# Side-chain substitutions in a minibinder against Heterodera glycines lysozyme

An isoleucine just after the first residue of the target, lysozyme from Heterodera glycines, meets this minibinder in two ways: its backbone pairs with a binder strand, while its side chain lies against both that strand and a helix.

Target sequence: MIAISKAIQGNAAFIDRRFVENFKGMKEANIPTRLAYHYFEGGPNSASAKEQAEHFIRTLDKAGFDPGKDFIVIDVEKDCNKGAVKSEFSEKLVELVKLLKEKVPAKLYIYTNRDGWNSLVDTEHDDFFEQYPLWGH

Starting binder, 89 residues: RRLTRAELDRLYRRESGGGGPPELDTPLDAAAFARRHLPNQPLPVLIDDDGRWAVVPYDPDDPDDLYEEFSGPLRLAAAVRDDERAAAA

Predicted complex (target, then binder):
């Protein structure tokens, strides 16, 4: 049995409380495999990689995320990132993944789709991203 | 024994009144639904979909017969399960 809990776009403070309650509920239900999603924002006026990483890490800590058992998913989708500049998007995504891997010793997956990935992410970083499984539709 | 798509649709209609996977309020309710109704499915997946919890079984032998709106999360869940199995080997 696998449970996937997603952060919802919108009011961050309200979303944080809902995510924390849901993730604790997954643990209380004895769900053996738990995935926590972060929707990456690399478009115009989006928060920095550091801000997104720190917010996600604080939220995971409040929720009781266990890096020895639980999994991180970075969601890279076109719909959330209209107007993104490919080079800047790619560099911010690389920075976010590095920050999370440094601070959260959990397995990390990138969820995307081929069209979105090819539109948003430069091939310059292919060597970096080869170390992470890319999953999607 | 696995349920066919037609059997799943009948179960969902009976238990949730809809033609698709149930939409439950909490992960505890979603886990209880899966344990009660899907004990023999290969991979029950519980998905937080905008504050509602969907319960969708994944069938690795017939992945294209799933509810399309959940195909992405279901494929990711299968990948995680496969990685866990490989790590345990």
């Amino acid at each position: 049995m696998i449970a996937i809990s997603k952060a919802i776009q919108g009011n961050a403070a309200f979303i944080d409380r809902r995510f924390v309650e849901n993730f604790k509920g997954m643990k209380e239900a004895n769900i053996p495999t738990r995935l926590a999603y972060h929707y990456f924002e690399g478009g115009p006026n989006s928060a920095s990689a550091k801000e997104q990483a720190e917010h996600f890490i604080r939220t995971l800590d409040k929720a009781g995320f266990d890096p020895g058992k639980d999994f991180i998913v970075i969601d890279v989708e076109k719909d959330c990132n209209k107007g993104a500049v490919k080079s800047e998007f790619s560099e911010k995504l690389v920075e976010l993944v590095k920050l999370l891997k440094e601070k959260v010793p959990a397995k990390l997956y990138i969820y995307t789709n081929r069209d979105g990935w090819n539109s948003l992410v430069d091939t310059e970083h292919d060597d970096f991203f080869e170390q992470y499984p890319l999953w999607g539709h | 024994r696995r349920l066919t798509r037609a059997e799943l649709d009948r179960l969902y209609r009976r238990e949730s009144g809809g033609g698709g996977p149930p939409e439950l309020d909490t992960p505890l309710d979603a886990a209880a639904f899966a344990r009660r109704h899907l004990p023999n499915q290969p991979l029950p997946v519980l998905i937080d979909d905008d504050g509602r919890w969907a319960v969708v079984p994944y069938d690795p032998d017939d992945p294209d017969d799933l509810y399309e709106e959940f195909s992405g999360p279901l494929r990711l869940a299968a990948a995680v399960r496969d990685d866990e199995r490989a790590a345990a080997a």

That isoleucine is target I2. Binder strand 1 runs alongside it, helix 2 covers the target from N22 to I31, and helix 3 rests on a sheet bearing target L35, F71, Y109 and W135. All structures and binding effects described here come from computation, and none has been measured. Each mutant is compared with the current lead, initially the starting binder.

## E to R at position 69

Changing E to R at position 69 leaves the ranking about the same. Neither version of this loop residue holds a lasting target contact, and a new salt bridge from binder D48 to target R18 brings no evident benefit.

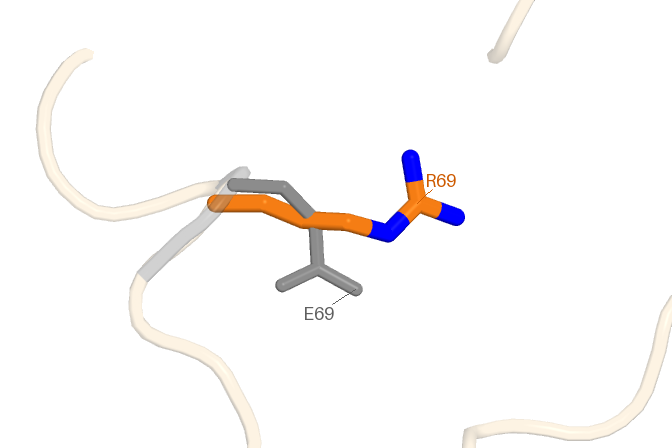
E to R at position 69, with the old side chain gray and the new orange; target residues, blue in other close-ups, are too distant to appear. Only one of the repeated predictions is pictured each time, with dashes for its possible hydrogen bonds; a bond that most other predictions lack is treated as absent in the text.

## P to D at position 44

The substitution of P to D at position 44 is predicted to be harmless. This strand residue still hydrogen-bonds to the backbone of target I2, although neighboring packing against target M1 and I2 thins.

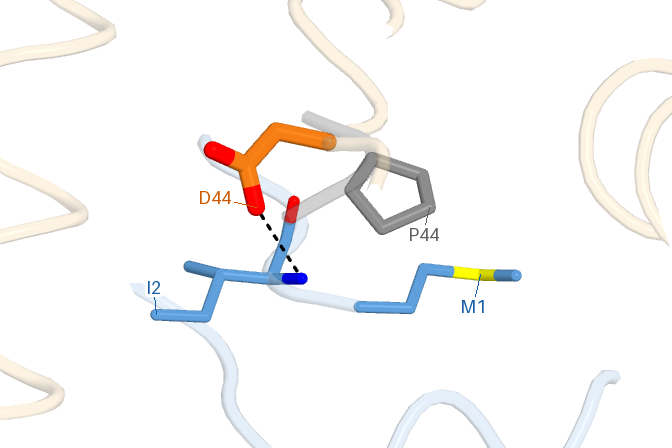
P to D at position 44, beside target M1 and I2.

## V to A at position 45

With V to A at position 45, the predicted effect is neutral. The valine only grazes target I2 and I4, so shortening it probably sacrifices little.

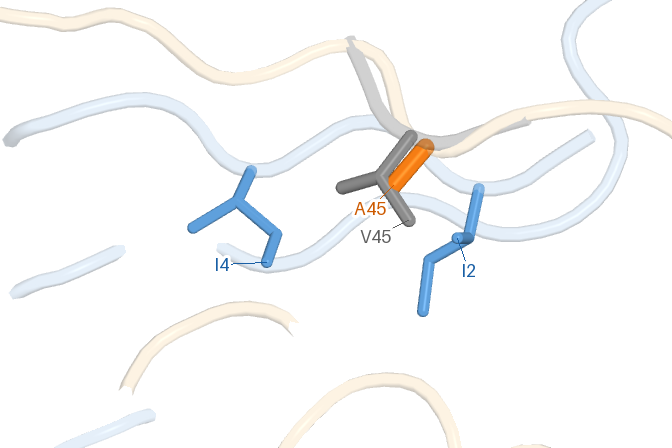
V to A at position 45, with target I2 and I4.

## P to L at position 27

The mutant with P to L at position 27 ranks level with the current lead. In helix 2, leucine keeps proline's contacts with target G25 and M26 but loses N22, apparently at little cost.

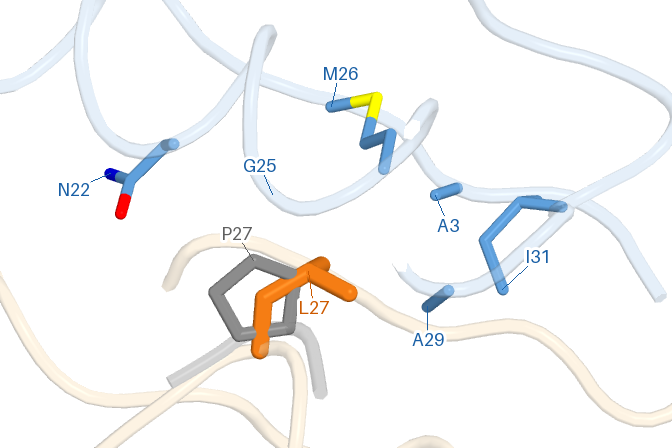
P to L at position 27, near target N22, G25 and M26.

## E to I at position 84

Changing E to I at position 84 is predicted to stabilize the complex. In helix 3, glutamate lies against target T33 and F71 and hydrogen-bonds to T33. Isoleucine gives up the bond but keeps both neighbors. A hydrocarbon plausibly suits the aromatic ring better than a carboxylate, which is costly to withdraw from water. This mutant becomes the current lead.

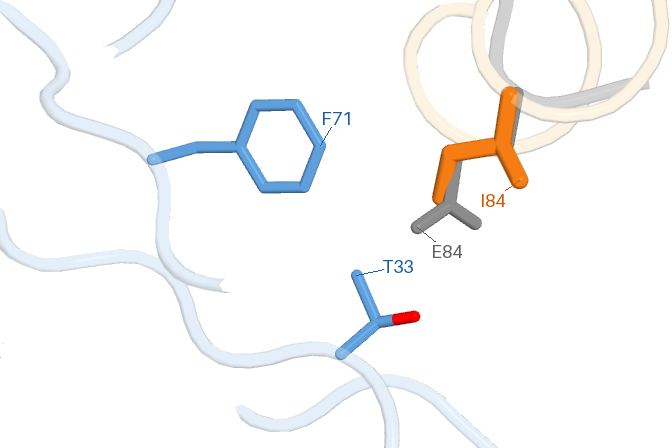
E to I at position 84, against target T33 and F71.

## R to L at position 81

The predicted effect of R to L at position 81 is negative. Either side chain merely brushes target I2, and the binder gains packing elsewhere, so the contacts do not explain the decline.

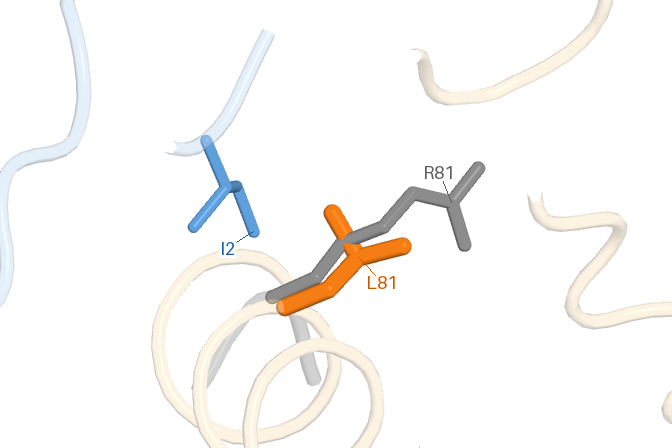
R to L at position 81, near target I2.

## R to M at position 52

Substituting R to M at position 52 makes no appreciable difference to the ranking. This loop position has no persistent target partner, whether charged or neutral.

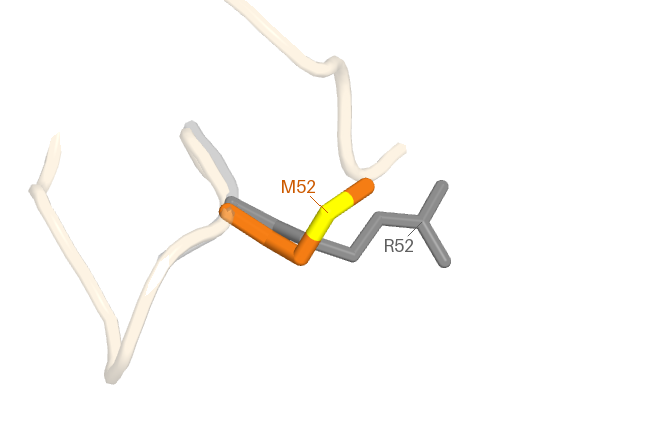
R to M at position 52, with no target residue near enough to show.

## A to R at position 77

The change from A to R at position 77 is predicted to destabilize the complex severely. Alanine sits against target I2, whereas arginine meets target L134 in a shifted binding arrangement, and binder L76 loses target L35 and V73. The long, charged side chain probably cannot fit where helix 3 approaches the target.

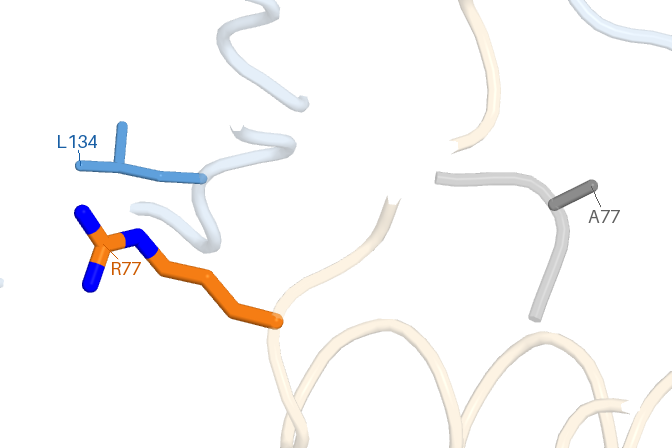
A to R at position 77, near target L134, with the old binder superimposed on the new pose.

## L to Y at position 76

With L to Y at position 76, the mutant ranks far lower. Leucine nestles among target L35, Y37, V73, Y109 and W135. Tyrosine retains Y37 but otherwise turns to target I4 and Y111, hydrogen-bonding to target D75. That bond seems poor compensation for forcing a larger, polar-tipped ring into a hydrophobic hollow.

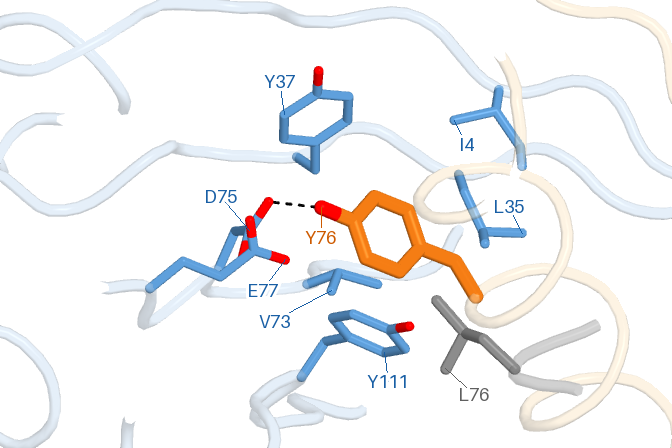
L to Y at position 76, among target I4, L35, Y37, V73, D75 and Y111.

## R to L at position 35

Changing R to L at position 35 is predicted to be harmful. From helix 2, arginine hydrogen-bonds to the backbone of target A29 and N30, at the end of a helix. Leucine's side chain cannot do this, and its contact with target M1 appears an inadequate replacement.

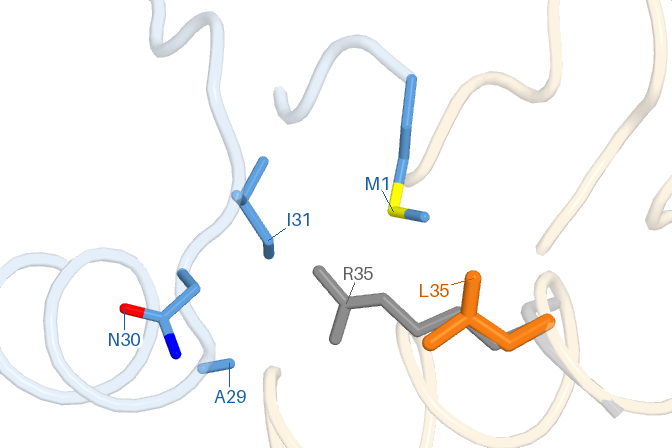
R to L at position 35, with target M1, A29 and N30.

## V to Y at position 80

For V to Y at position 80, the predicted effect is strongly negative. Valine fits against target I2, L35, F71 and Y109, while tyrosine reaches only Y109 and W135. Binder L76 loses those same aromatic partners, suggesting that the bulky ring disrupts its neighbor's packing too.

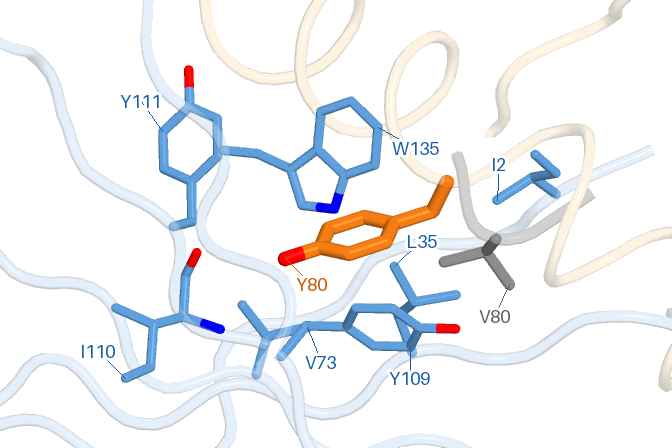
V to Y at position 80, among target I2, L35, Y109 and W135.

## R to S at position 75

The mutant carrying R to S at position 75 ranks lower. Both residues only skim target W135 and G136, so the contacts offer no clear reason. Serine's weaker preference for helices could matter.

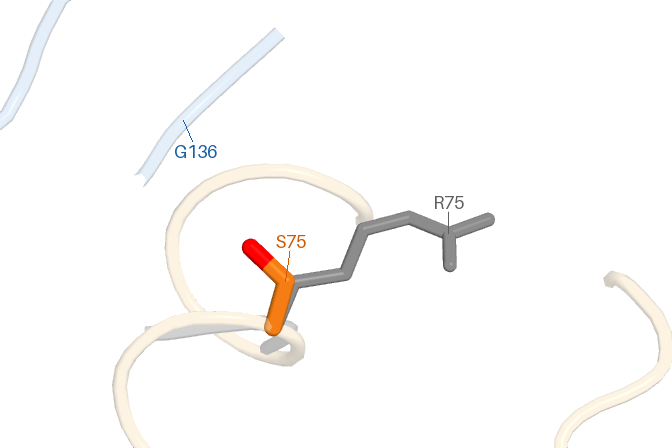
R to S at position 75, beside target G136.

## L to V at position 76

The substitution of L to V at position 76 is predicted to be harmless. Valine keeps target V73 and picks up Y111, while leaving L35, Y37, Y109 and W135. Given the tyrosine result, a modest aliphatic shape may matter more here than extensive contact. The current lead retains leucine.

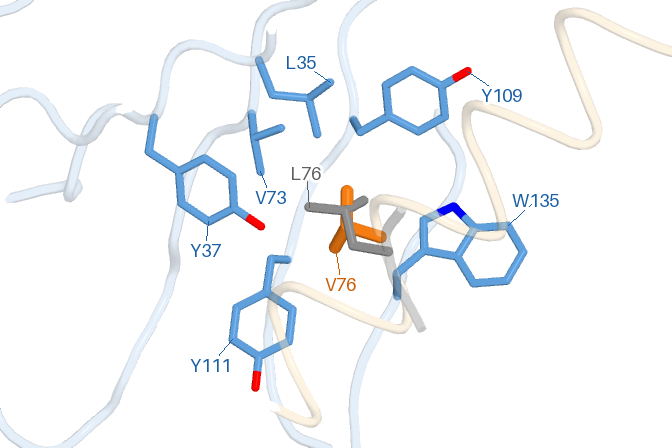
L to V at position 76, among target L35, Y37, V73, Y109, Y111 and W135.

## R to Q at position 35

With R to Q at position 35, the binder is predicted to bind worse. Glutamine can donate hydrogen bonds, yet it misses the backbone of target A29 and N30 and only grazes M1. Together with leucine, it suggests that arginine's reach and charged tip are what count.

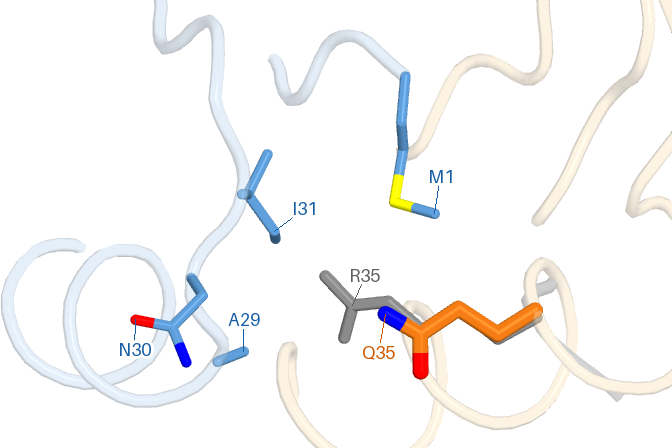
R to Q at position 35, with target M1, A29 and N30.

## A to Y at position 77

Changing A to Y at position 77 is predicted to destabilize the complex. Tyrosine keeps alanine's contact with target I2 and adds I4 and L35, so more contact need not mean a better fit. As with arginine, bulk may hinder the seating of helix 3.

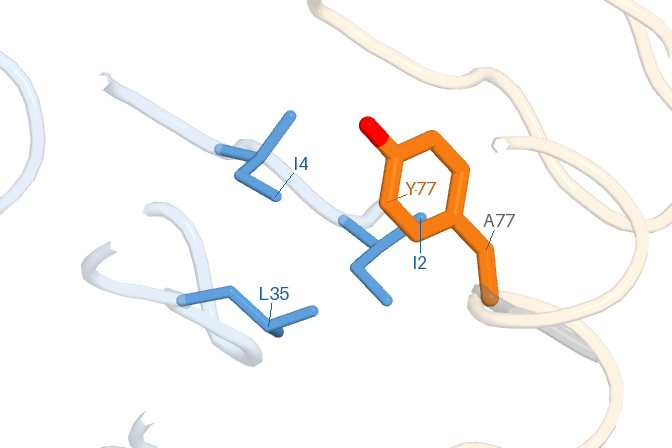
A to Y at position 77, against target I2, I4 and L35.

## W to F at position 53

The substitution of W to F at position 53 is predicted to be helpful. Tryptophan spans target I4, S5, N22 and M26, whereas phenylalanine keeps just N22 and M26. Meanwhile, binder D48 gains a backbone hydrogen bond with target K6, and the backbones of binder D25 and G51 bond to target R18. The smaller ring may let the strand and nearby loops settle closer. This mutant, which retains I84, becomes the current lead.

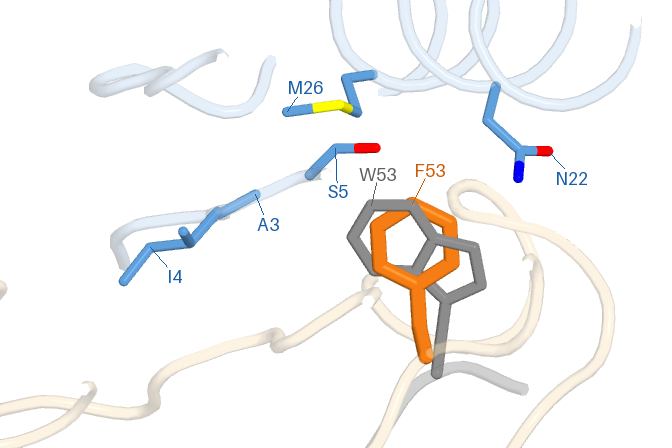
W to F at position 53, with target I4, S5, N22 and M26.

## D to N at position 83

With D to N at position 83, the predicted effect is negative. Asparagine preserves the hydrogen bond to target Y109 but loses the salt bridge with target K107. Because the side chains are similar in size, charge is the likely cause.

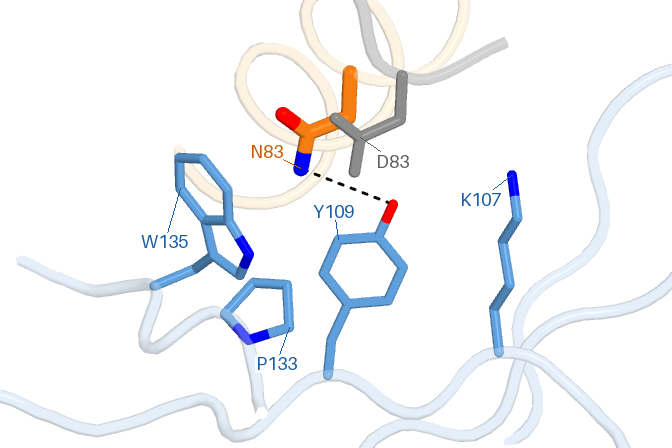
D to N at position 83, beside target K107 and Y109.

## V to I at position 80

The mutant with V to I at position 80 ranks lower. Isoleucine touches target L35, F71 and Y109 just as valine does, but binder D83 loses its salt bridge to target K107. Even a little extra bulk may nudge the helix, consistent with the larger penalty for tyrosine.

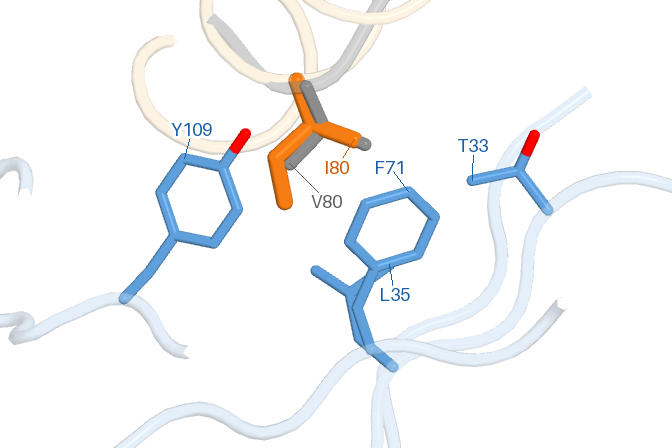
V to I at position 80, among target L35, F71 and Y109.

## The resulting design

The best design carries E to I at position 84 and W to F at position 53. It ranks far higher than the starting binder, and its interface is predicted with confidence.

Final sequence: RRLTRAELDRLYRRESGGGGPPELDTPLDAAAFARRHLPNQPLPVLIDDDGRFAVVPYDPDDPDDLYEEFSGPLRLAAAVRDDIRAAAA

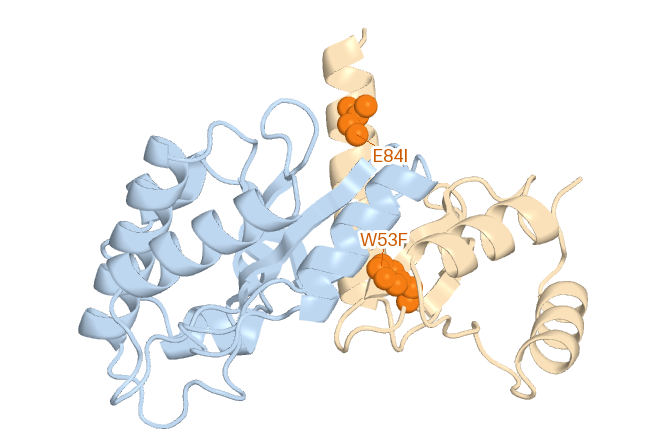
The whole final complex, with the target pale blue, the binder pale orange and the substituted side chains as orange spheres.

## What this target wants from a binder

The predictions favor a strand whose backbone, at binder positions 44, 46 and 48, pairs with target I2, I4 and K6. Beside it, they prefer phenylalanine to tryptophan at position 53, against target N22 and M26.

On binder helix 3, they favor compact nonpolar side chains facing the target sheet: leucine or valine at 76, alanine at 77, valine at 80 and isoleucine at 84. Charge is favored where it has a specific partner, with binder R35 reaching the backbone of target A29 and N30, and binder D83 meeting target K107. Binder R75 and R81 are also preferred to the replacements tried, for unclear reasons, while positions 27, 44, 45, 52 and 69 tolerate their tested substitutions.

Above all, the predictions argue against enlarging binder positions 76, 77 and 80, or removing the charged groups at 35 and 83.